# Mutations in a nanobody designed against a Streptomyces DUF2690 domain-containing protein

Target, the DUF2690 domain-containing protein: MEPTATVCAQDATTAYTGRGYGVLVELRYSARCHAAWARMSGTSPGDRIMLTVQYDEENSQEYRQQTGKTAHTPMAHVDSLTGVQACAIVEGRGTVCATTQATSATTRP

Starting nanobody, numbered sequentially along the chain: QVQLVESGGGSVQAGGSLRLSCAASGSKYRLNQLGWFRQAPGKEREGVAALVRNFGDTYYANSVKGRFTVSLDNAKNTVYLQMNSLKPEDTALYYCAAASLLRDELLDPRSYYYWGQGTQVTVSA

Predicted complex (target, then binder):
């Protein structure tokens, strides 16, 4: 389910961030919807974004960026963020995972 | 508990080929990061190749690019390392490694939680 097509993006916050190769990765979370998704920025077509839900791997999400400089996964329903991971695969470079707790991020889609 | 069992090592003359296999079993969670490492006597363990299960992306050390290919058979839960154009410098104990979650540095041994016991590859001049 697309996070930007729902009310869940309205209360979403960034729980974790990661940086590398000029890329930012965020683990986004909506408490209202009990939903998470991964977002990346500073990226290019061909880069991939993943949300891993370790305890419910059928609910893991992934997307290969087709255009622009950003991309995100579909939403996954999550019981908690433990075992939930957002990572970008930067084509030809490596991976970036959101591991640093975000500061003060609120109210952004 | 997770078991990683390597096979396919042996002795070969320079220019030859070998295919290593690593069968994985016993993991509670999907192993999404898979890698091959090697250690020659007196040297630090070094990353050779890695594969991210999602999308099938692969990564290689510069010393093996174009000669080695990592791949995964999902049905058999087995990762392979095809080694072509082998050189005496490739002589080492080769380890399979895995993790359930991704880490930033895929060719760094500290990014992996599970390890096999290794299989010896010896390349004679």
């Amino acid at each position: 389910m697309e996070p930007t097509a729902t009310v869940c993006a309205q209360d979403a916050t960034t729980a974790y961030t990661g940086r590398g190769y000029g890329v930012l990765v965020e683990l986004r979370y909506s408490a209202r919807c009990h939903a998470a998704w991964a977002r990346m920025s500073g990226t290019s077509p061909g880069d991939r974004i993943m949300l891993t839900v370790q305890y419910d791997e059928e609910n893991s999400q992934e997307y290969r960026q087709q255009t622009g400089k950003t991309a995100h996964t579909p939403m996954a329903h999550v019981d908690s963020l433990t075992g939930v991971q957002a990572c970008a695969i930067v084509e030809g470079r490596g991976t970036v995972c959101a591991t640093t707790q975000a500061t003060s991020a609120t109210t952004r889609p | 508990q997770v078991q990683l069992v390597e096979s396919g090592g042996g002795s070969v003359q320079a220019g030859g080929s070998l295919r290593l296999s690593c069968a994985a079993s016993g993991s509670k969670y999907r192993l999404n990061q898979l890698g091959w490492f090697r250690q020659a006597p007196g040297k630090e363990r070094e990353g050779v190749a890695a594969l991210v299960r999602n999308f099938g992306d692969t990564y290689y050390a510069n010393s093996v690019k174009g000669r080695f290919t990592v791949s995964l058979d999902n049905a058999k839960n087995t990762v392979y390392l095809q080694m072509n154009s082998l050189k005496p410098e490739d002589t080492a104990l080769y380890y399979c490694a895995a993790a359930s979650l991704l880490r930033d540095e895929l060719l760094d041994p500290r990014s992996y939680y599970y390890w096999g016991q290794g299989t010896q590859v010896t390349v004679s001049a």

All structures and changes in binding described here were computed predictions, not measurements.

1. The Asn54Arg/Leu101Gly variant was predicted to bind far less avidly than the starting design, which remained the incumbent. In CDR2, Asn54 had rested on target Met50 and hydrogen-bonded to Glu62; in CDR3, Leu101 had lain against target Thr52, Gln54 and Gln85. The variant could not be placed reliably on the target. Glycine removes the leucine's packing surface, a plausible cause, although arginine may have contributed.

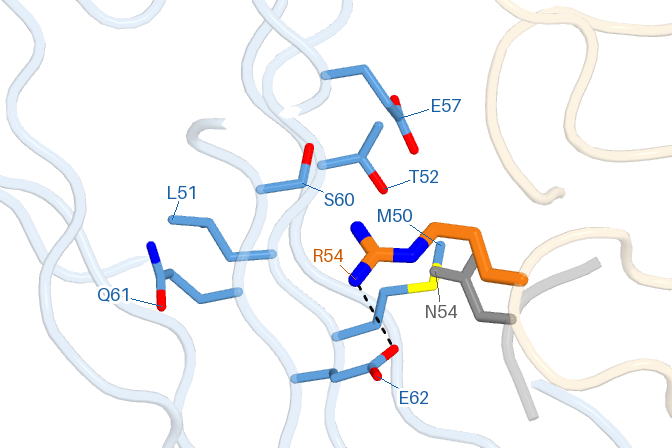
Asn54Arg near target Met50 and Glu62, with the old side chain gray, the new one orange and target residues blue. These views use one predicted model apiece and draw its polar contacts as dashes; the discussion ignores those that don't recur across predictions.

2. With Leu101Trp, the modelled association deteriorated sharply, and no dependable binding geometry emerged. Since this was the only mutation, it suggested that the space against target Thr52, Gln54 and Gln85 suited a branched aliphatic side chain but could not accommodate a broad, rigid indole.

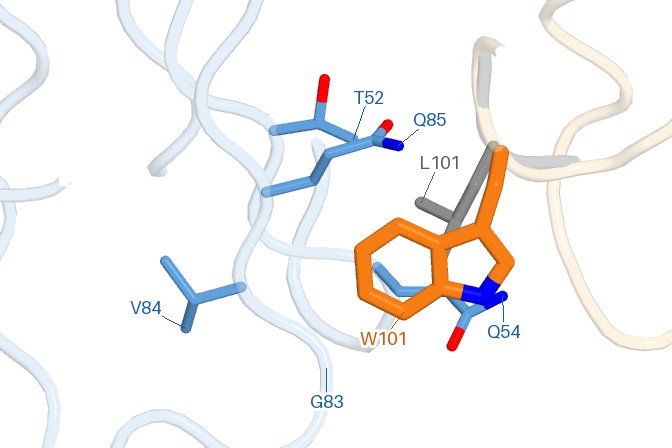
Leu101Trp with target Thr52, Gln54 and Gln85.

3. As a result of Asn54His and Leu101Gly, predicted affinity fell steeply, and the position of the nanobody became uncertain. Histidine could in principle have replaced asparagine as a hydrogen-bond donor to target Glu62. The mutation shared with the first variant, Leu101Gly, was the simpler explanation, though it was not isolated.

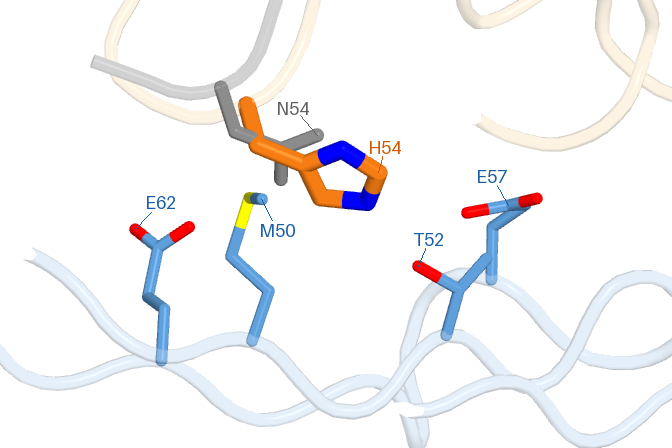
Asn54His with target Met50, Thr52, Glu57 and Glu62.

4. Asn32His with Asn54Lys was predicted to be beneficial for binding, and this variant became the incumbent. In CDR1, Asn32 had only grazed target Thr52 and Glu57, whereas histidine settled against Thr52 and hydrogen-bonded to Glu57. Lys54 kept the contact with target Met50, lay along Glu62 and replaced the neutral hydrogen bond to it with a salt bridge. Both mutations suited these acidic partners, and either could have driven the gain.

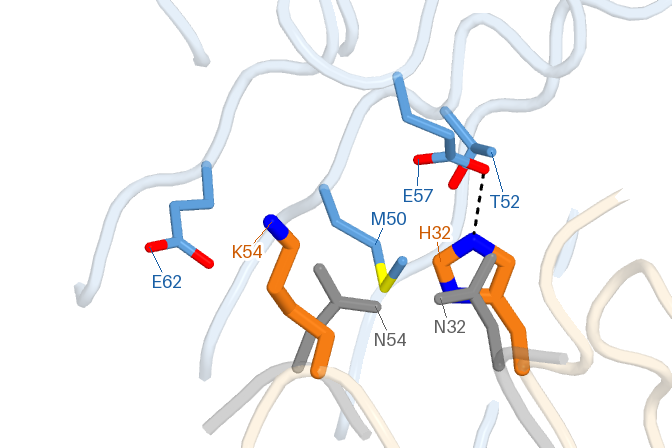
Asn32His and Asn54Lys with target Met50, Thr52, Glu57 and Glu62.

5. Given Phe55Trp, the model expected diminished binding. This CDR2 phenylalanine had nestled among target Arg48, Met50, Glu62 and Ile89. Tryptophan still met Arg48, Met50 and Glu62, but touched Arg64 in place of Ile89. The larger ring apparently traded a hydrophobic neighbor for a less suitable, charged one, and Phe55 was kept.

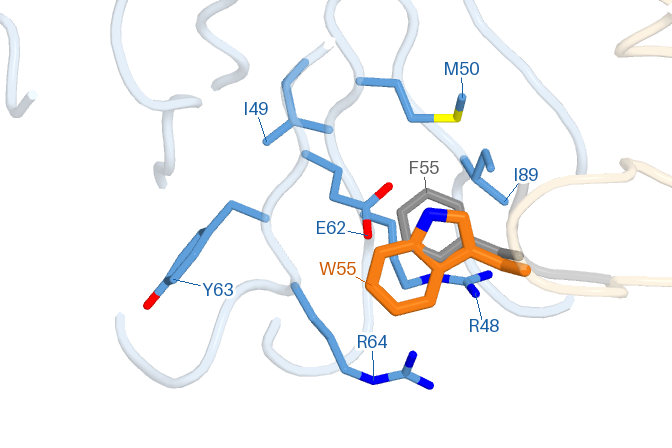
Phe55Trp with target Arg48, Met50, Glu62, Arg64 and Ile89.

6. The Asp104Ser variant was expected to bind about as well as the incumbent, which stayed in place. Asp104, in CDR3, had hydrogen-bonded to the backbone of target Cys97, while serine merely brushed Tyr21, Thr95, Val96 and Cys97. The aspartate's bond therefore seemed to add little net benefit, as is common when a polar group must give up water to form one.

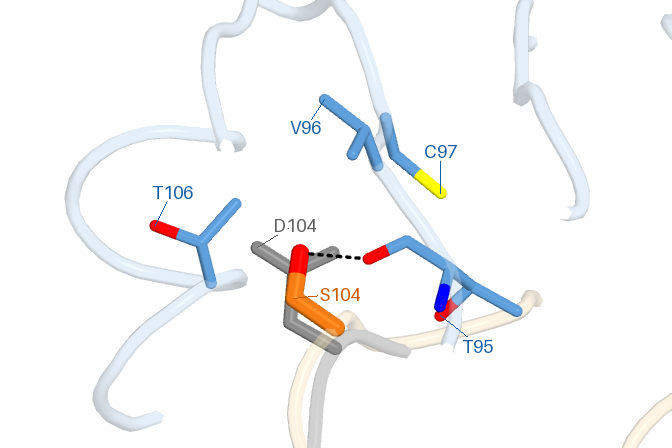
Asp104Ser with target Thr95, Val96 and Cys97.

7. With His32Asn and Leu102Phe, the predicted association became much weaker. Asn32 still hydrogen-bonded to target Glu57 but lost histidine's contact with Thr52. In CDR3, Phe102 preserved leucine's packing against target Met50 and Cys87 and its backbone hydrogen bond to Gln85. Elsewhere, binder Tyr29 gained contact with target Tyr55, but the Lys54 salt bridge broke and Leu101 left target Thr52. The bulkier ring may have shifted the interface, though the reversion at 32 could also have been responsible.

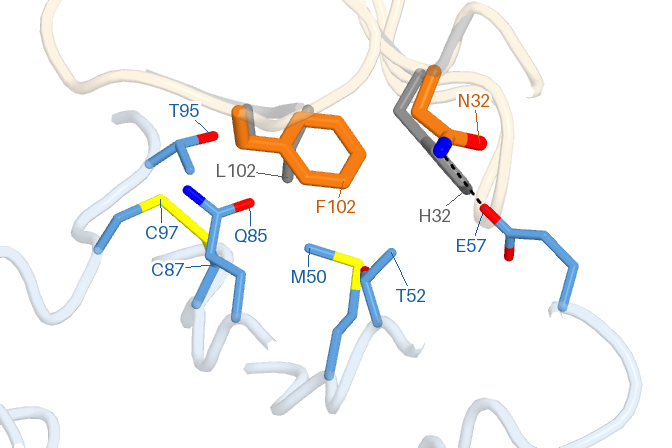
Leu102Phe and His32Asn with target Met50, Thr52, Glu57, Gln85 and Cys87.

8. As a result of Phe55Tyr, computed affinity decreased greatly, and no trustworthy complex was obtained. Tyrosine adds only a hydroxyl to the ring that had sat among target Arg48, Met50, Glu62 and Ile89. That group perhaps lacked either room or a hydrogen-bonding partner.

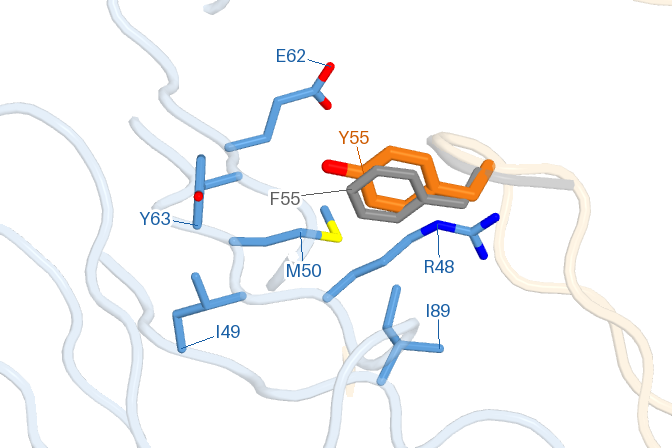
Phe55Tyr with target Arg48, Met50, Glu62 and Ile89.

9. Phe55Leu was predicted to be very detrimental to binding, leaving the nanobody's placement unresolved. Leucine is hydrophobic but lacks the flat aromatic face that had met target Arg48 and Met50. Together with the tryptophan and tyrosine variants, this suggested that the site selected for size and shape as well as nonpolar character.

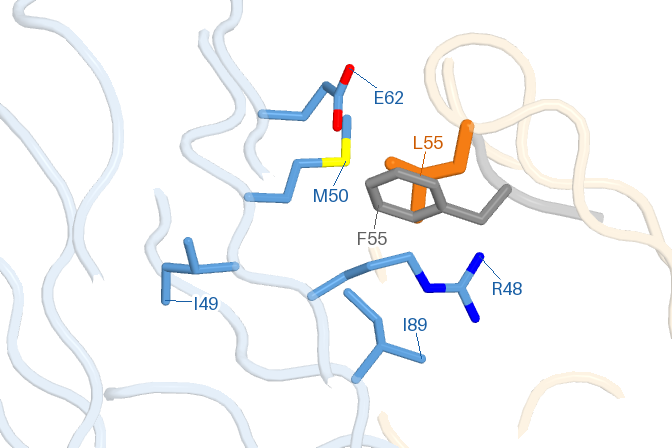
Phe55Leu with target Arg48, Met50, Glu62 and Ile89.

10. Given His32Asn and Leu101Gly, the model expected greatly diminished binding and found no convincing arrangement. Both replaced side chains had bordered target Thr52, with His32 also bonding to Glu57 and Leu101 reaching Gln54 and Gln85. Asn32 had been compatible with a defined complex in other designs, so suspicion again fell mainly on the glycine.

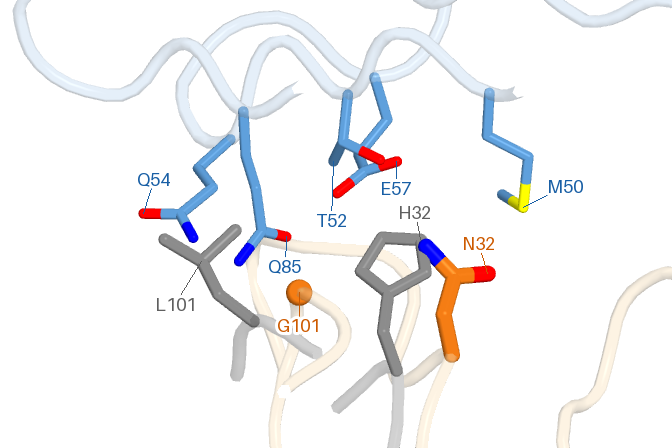
Leu101Gly and His32Asn with target Thr52, Gln54, Glu57 and Gln85.

11. The Tyr59Leu/Leu101Lys variant was predicted to bind far less avidly than the incumbent, with no well-defined docking position. Tyr59, in CDR2, had rested against target Arg93 and Gly94. Leucine removed that ring, while lysine brought a charge to the uncharged patch of target Thr52, Gln54 and Gln85. Either mutation could have accounted for the loss.

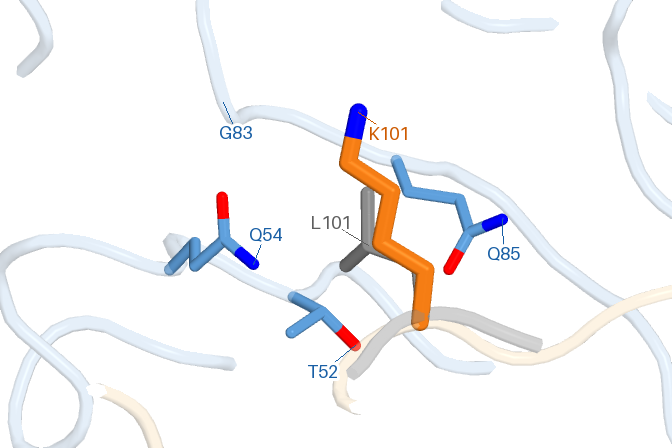
Leu101Lys with target Thr52, Gln54 and Gln85.

12. With Tyr59Val and Asp104Val, the modelled association deteriorated severely, and the geometry was too uncertain to interpret. Valine was probably too short to reach target Arg93 and Gly94 as tyrosine had, and at 104 it could not make the side-chain hydrogen bond to target Cys97. Serine's tolerance at 104 pointed toward position 59, although a branched, nonpolar residue at 104 might have carried its own cost.

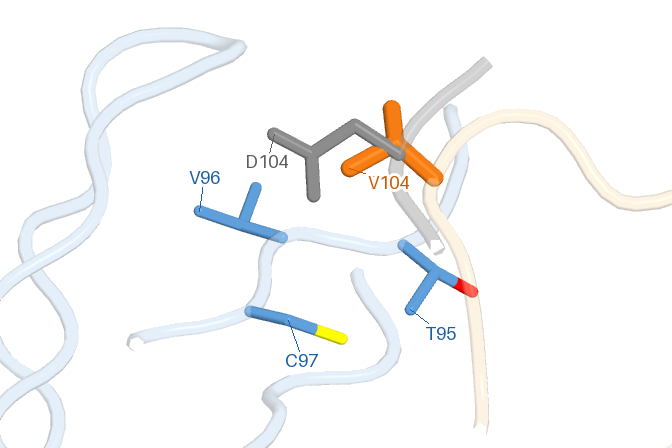
Asp104Val with target Thr95, Val96 and Cys97.

13. As a result of Arg103Ser, predicted affinity increased, and the variant became the incumbent. This CDR3 residue hydrogen-bonded to target Thr95 through its backbone both before and after mutation, so the long, charged side chain appeared dispensable. The contacts did not explain the gain: the only new one placed binder Asp57 near the like charge of target Glu91, normally an unfavorable pairing.

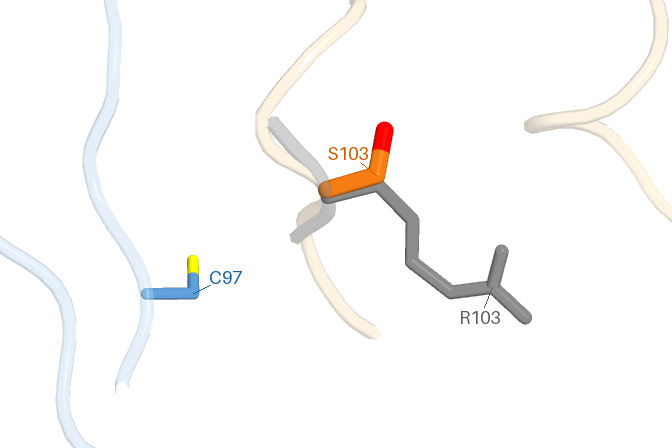
Arg103Ser with target Cys97.

14. Phe55Arg was expected to be highly detrimental to binding, and the model could not settle on a complex. Although arginine might have paired with target Glu62, it put a flexible cation where the phenyl ring had met hydrophobic Met50 and Ile89 and positively charged Arg48. Poorer packing and charge repulsion were both plausible.

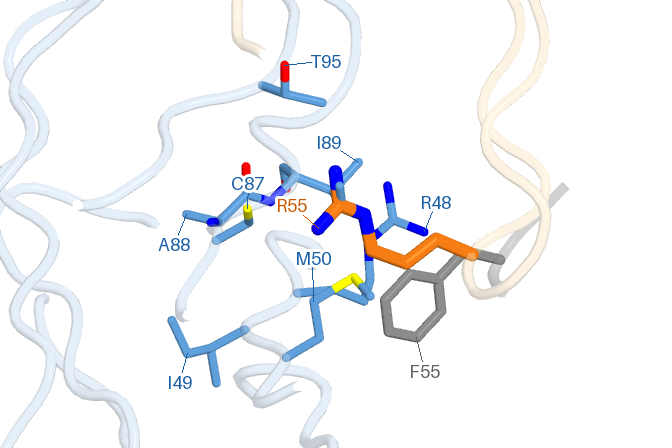
Phe55Arg, laid onto the earlier design's pose, with target Arg48, Met50 and Ile89.

15. Given Tyr59Ala and Ser103Ala, the model expected much poorer binding and offered no reliable orientation. Tyr59 had covered target Gly94, whose lack of a side chain lets a ring approach the backbone closely. Ser103 had bonded to target Thr95 through its backbone, which alanine could in principle also do. Loss of the tyrosine was thus the likelier cause, though it was never tested alone.

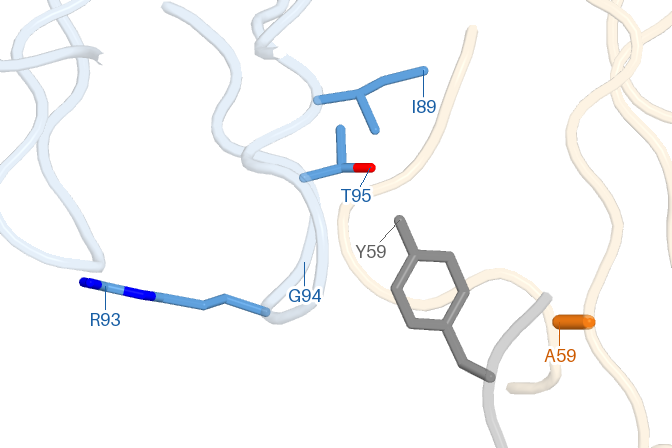
Tyr59Ala with target Ile89, Arg93, Gly94 and Thr95.

16. The Ser100Asn/Tyr113Lys variant was predicted to bind more avidly than the incumbent, and replaced it. Both positions lay in CDR3. Ser100 had hydrogen-bonded to target Gln54, which asparagine only skimmed, and neither tyrosine nor lysine at 113 made lasting contact with the target. Binder Tyr29, in CDR1, newly leaned on target Tyr55. An indirect adjustment of the loops was possible, but neither mutation could be credited individually.

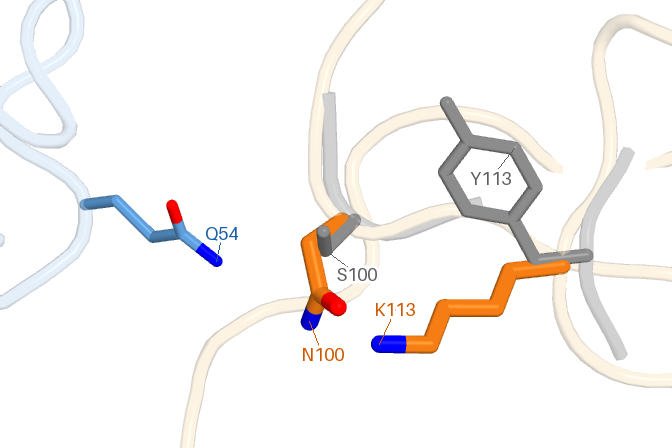
Ser100Asn and Tyr113Lys with target Gln54.

17. With Tyr29Leu and Leu102Tyr, the predicted association weakened. Leu29 still met target Gln54 and Tyr55, and Tyr102 retained the packing against target Met50 and Cys87 and the backbone bond to Gln85. The unchanged partners left the decline unexplained. An aromatic residue at 102 had also accompanied the loss in variant 7, but again a second mutation obscured its role.

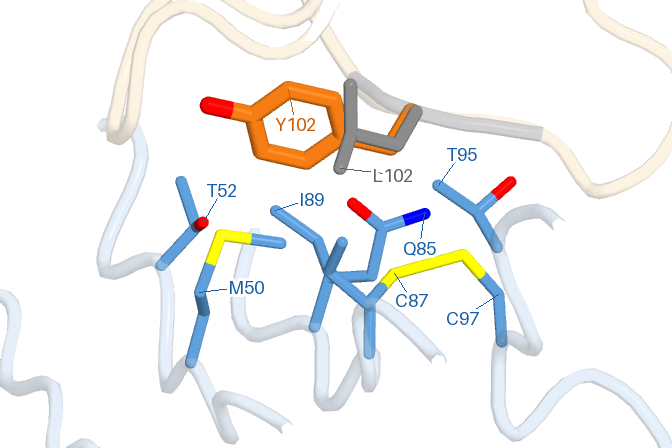
Leu102Tyr with target Met50, Gln85 and Cys87.

18. As a result of Lys54Gln, computed affinity decreased. Glutamine still lay against target Met50 and Glu62, but a neutral hydrogen bond to Glu62 replaced the salt bridge, and binder Leu101 slipped away from target Gln54. This single mutation suggested that lysine's charge mattered in addition to its reach, and Lys54 was kept.

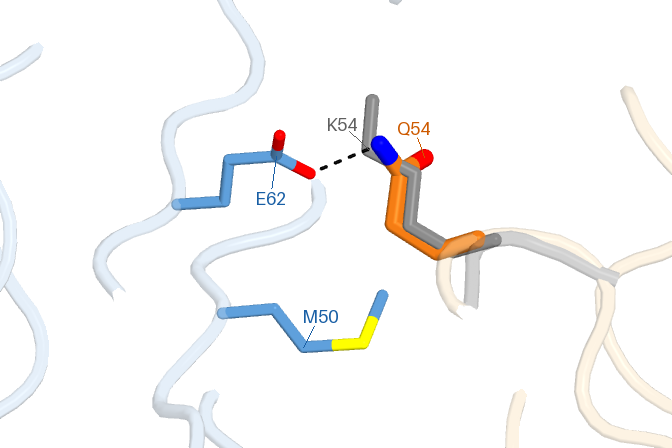
Lys54Gln with target Met50 and Glu62.

Variant 16 was the best design overall and was predicted to bind far better than the starting nanobody, through a confidently modelled interface. It carried Asn32His, Asn54Lys, Ser100Asn, Arg103Ser and Tyr113Lys.

Final nanobody: QVQLVESGGGSVQAGGSLRLSCAASGSKYRLHQLGWFRQAPGKEREGVAALVRKFGDTYYANSVKGRFTVSLDNAKNTVYLQMNSLKPEDTALYYCAAANLLSDELLDPRSYKYWGQGTQVTVSA

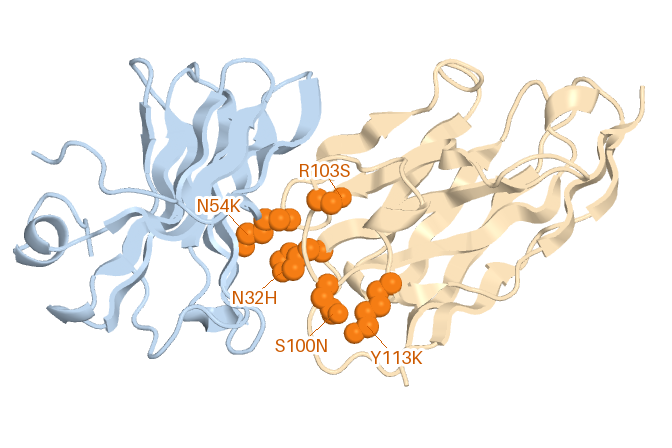
The final complex, with the target pale blue, the binder pale orange and the side chains that differ from the start shown as orange spheres.

The predictions favored closely fitted nonpolar side chains on the target's strands. The clearest requirement was phenylalanine at binder position 55, against target Arg48, Met50, Glu62 and Ile89; tryptophan fared worse, and tyrosine, leucine and arginine far worse. Leucine was preferred at 101, against target Thr52, Gln54 and Gln85, where tryptophan was strongly disfavored, as was every variant containing glycine or lysine. Evidence from paired mutations also supported keeping Leu102 on target Met50 and Cys87, Tyr59 over target Gly94, and Tyr29 beside target Gln54 and Tyr55.

Around this packing, the predictions favored complementary charges and hydrogen-bond donors, above all lysine at binder position 54 for target Glu62. Binder His32 and Arg30 engaged target Glu57, and binder Asp57 paired with target Arg48, although Arg30 and Asp57 were never varied. Along CDR3, positions 102 and 103 bonded through their backbones to target Gln85 and Thr95; serine was preferred to arginine at 103 and tolerated at 104. Asn100 and Lys113 were favored as a pair, without a clear direct contact. The changes to avoid, by these predictions, were reshaping the side chains at 55 and 101, removing the charge at 54 and, less certainly, shortening Tyr59 or placing an aromatic ring at 102.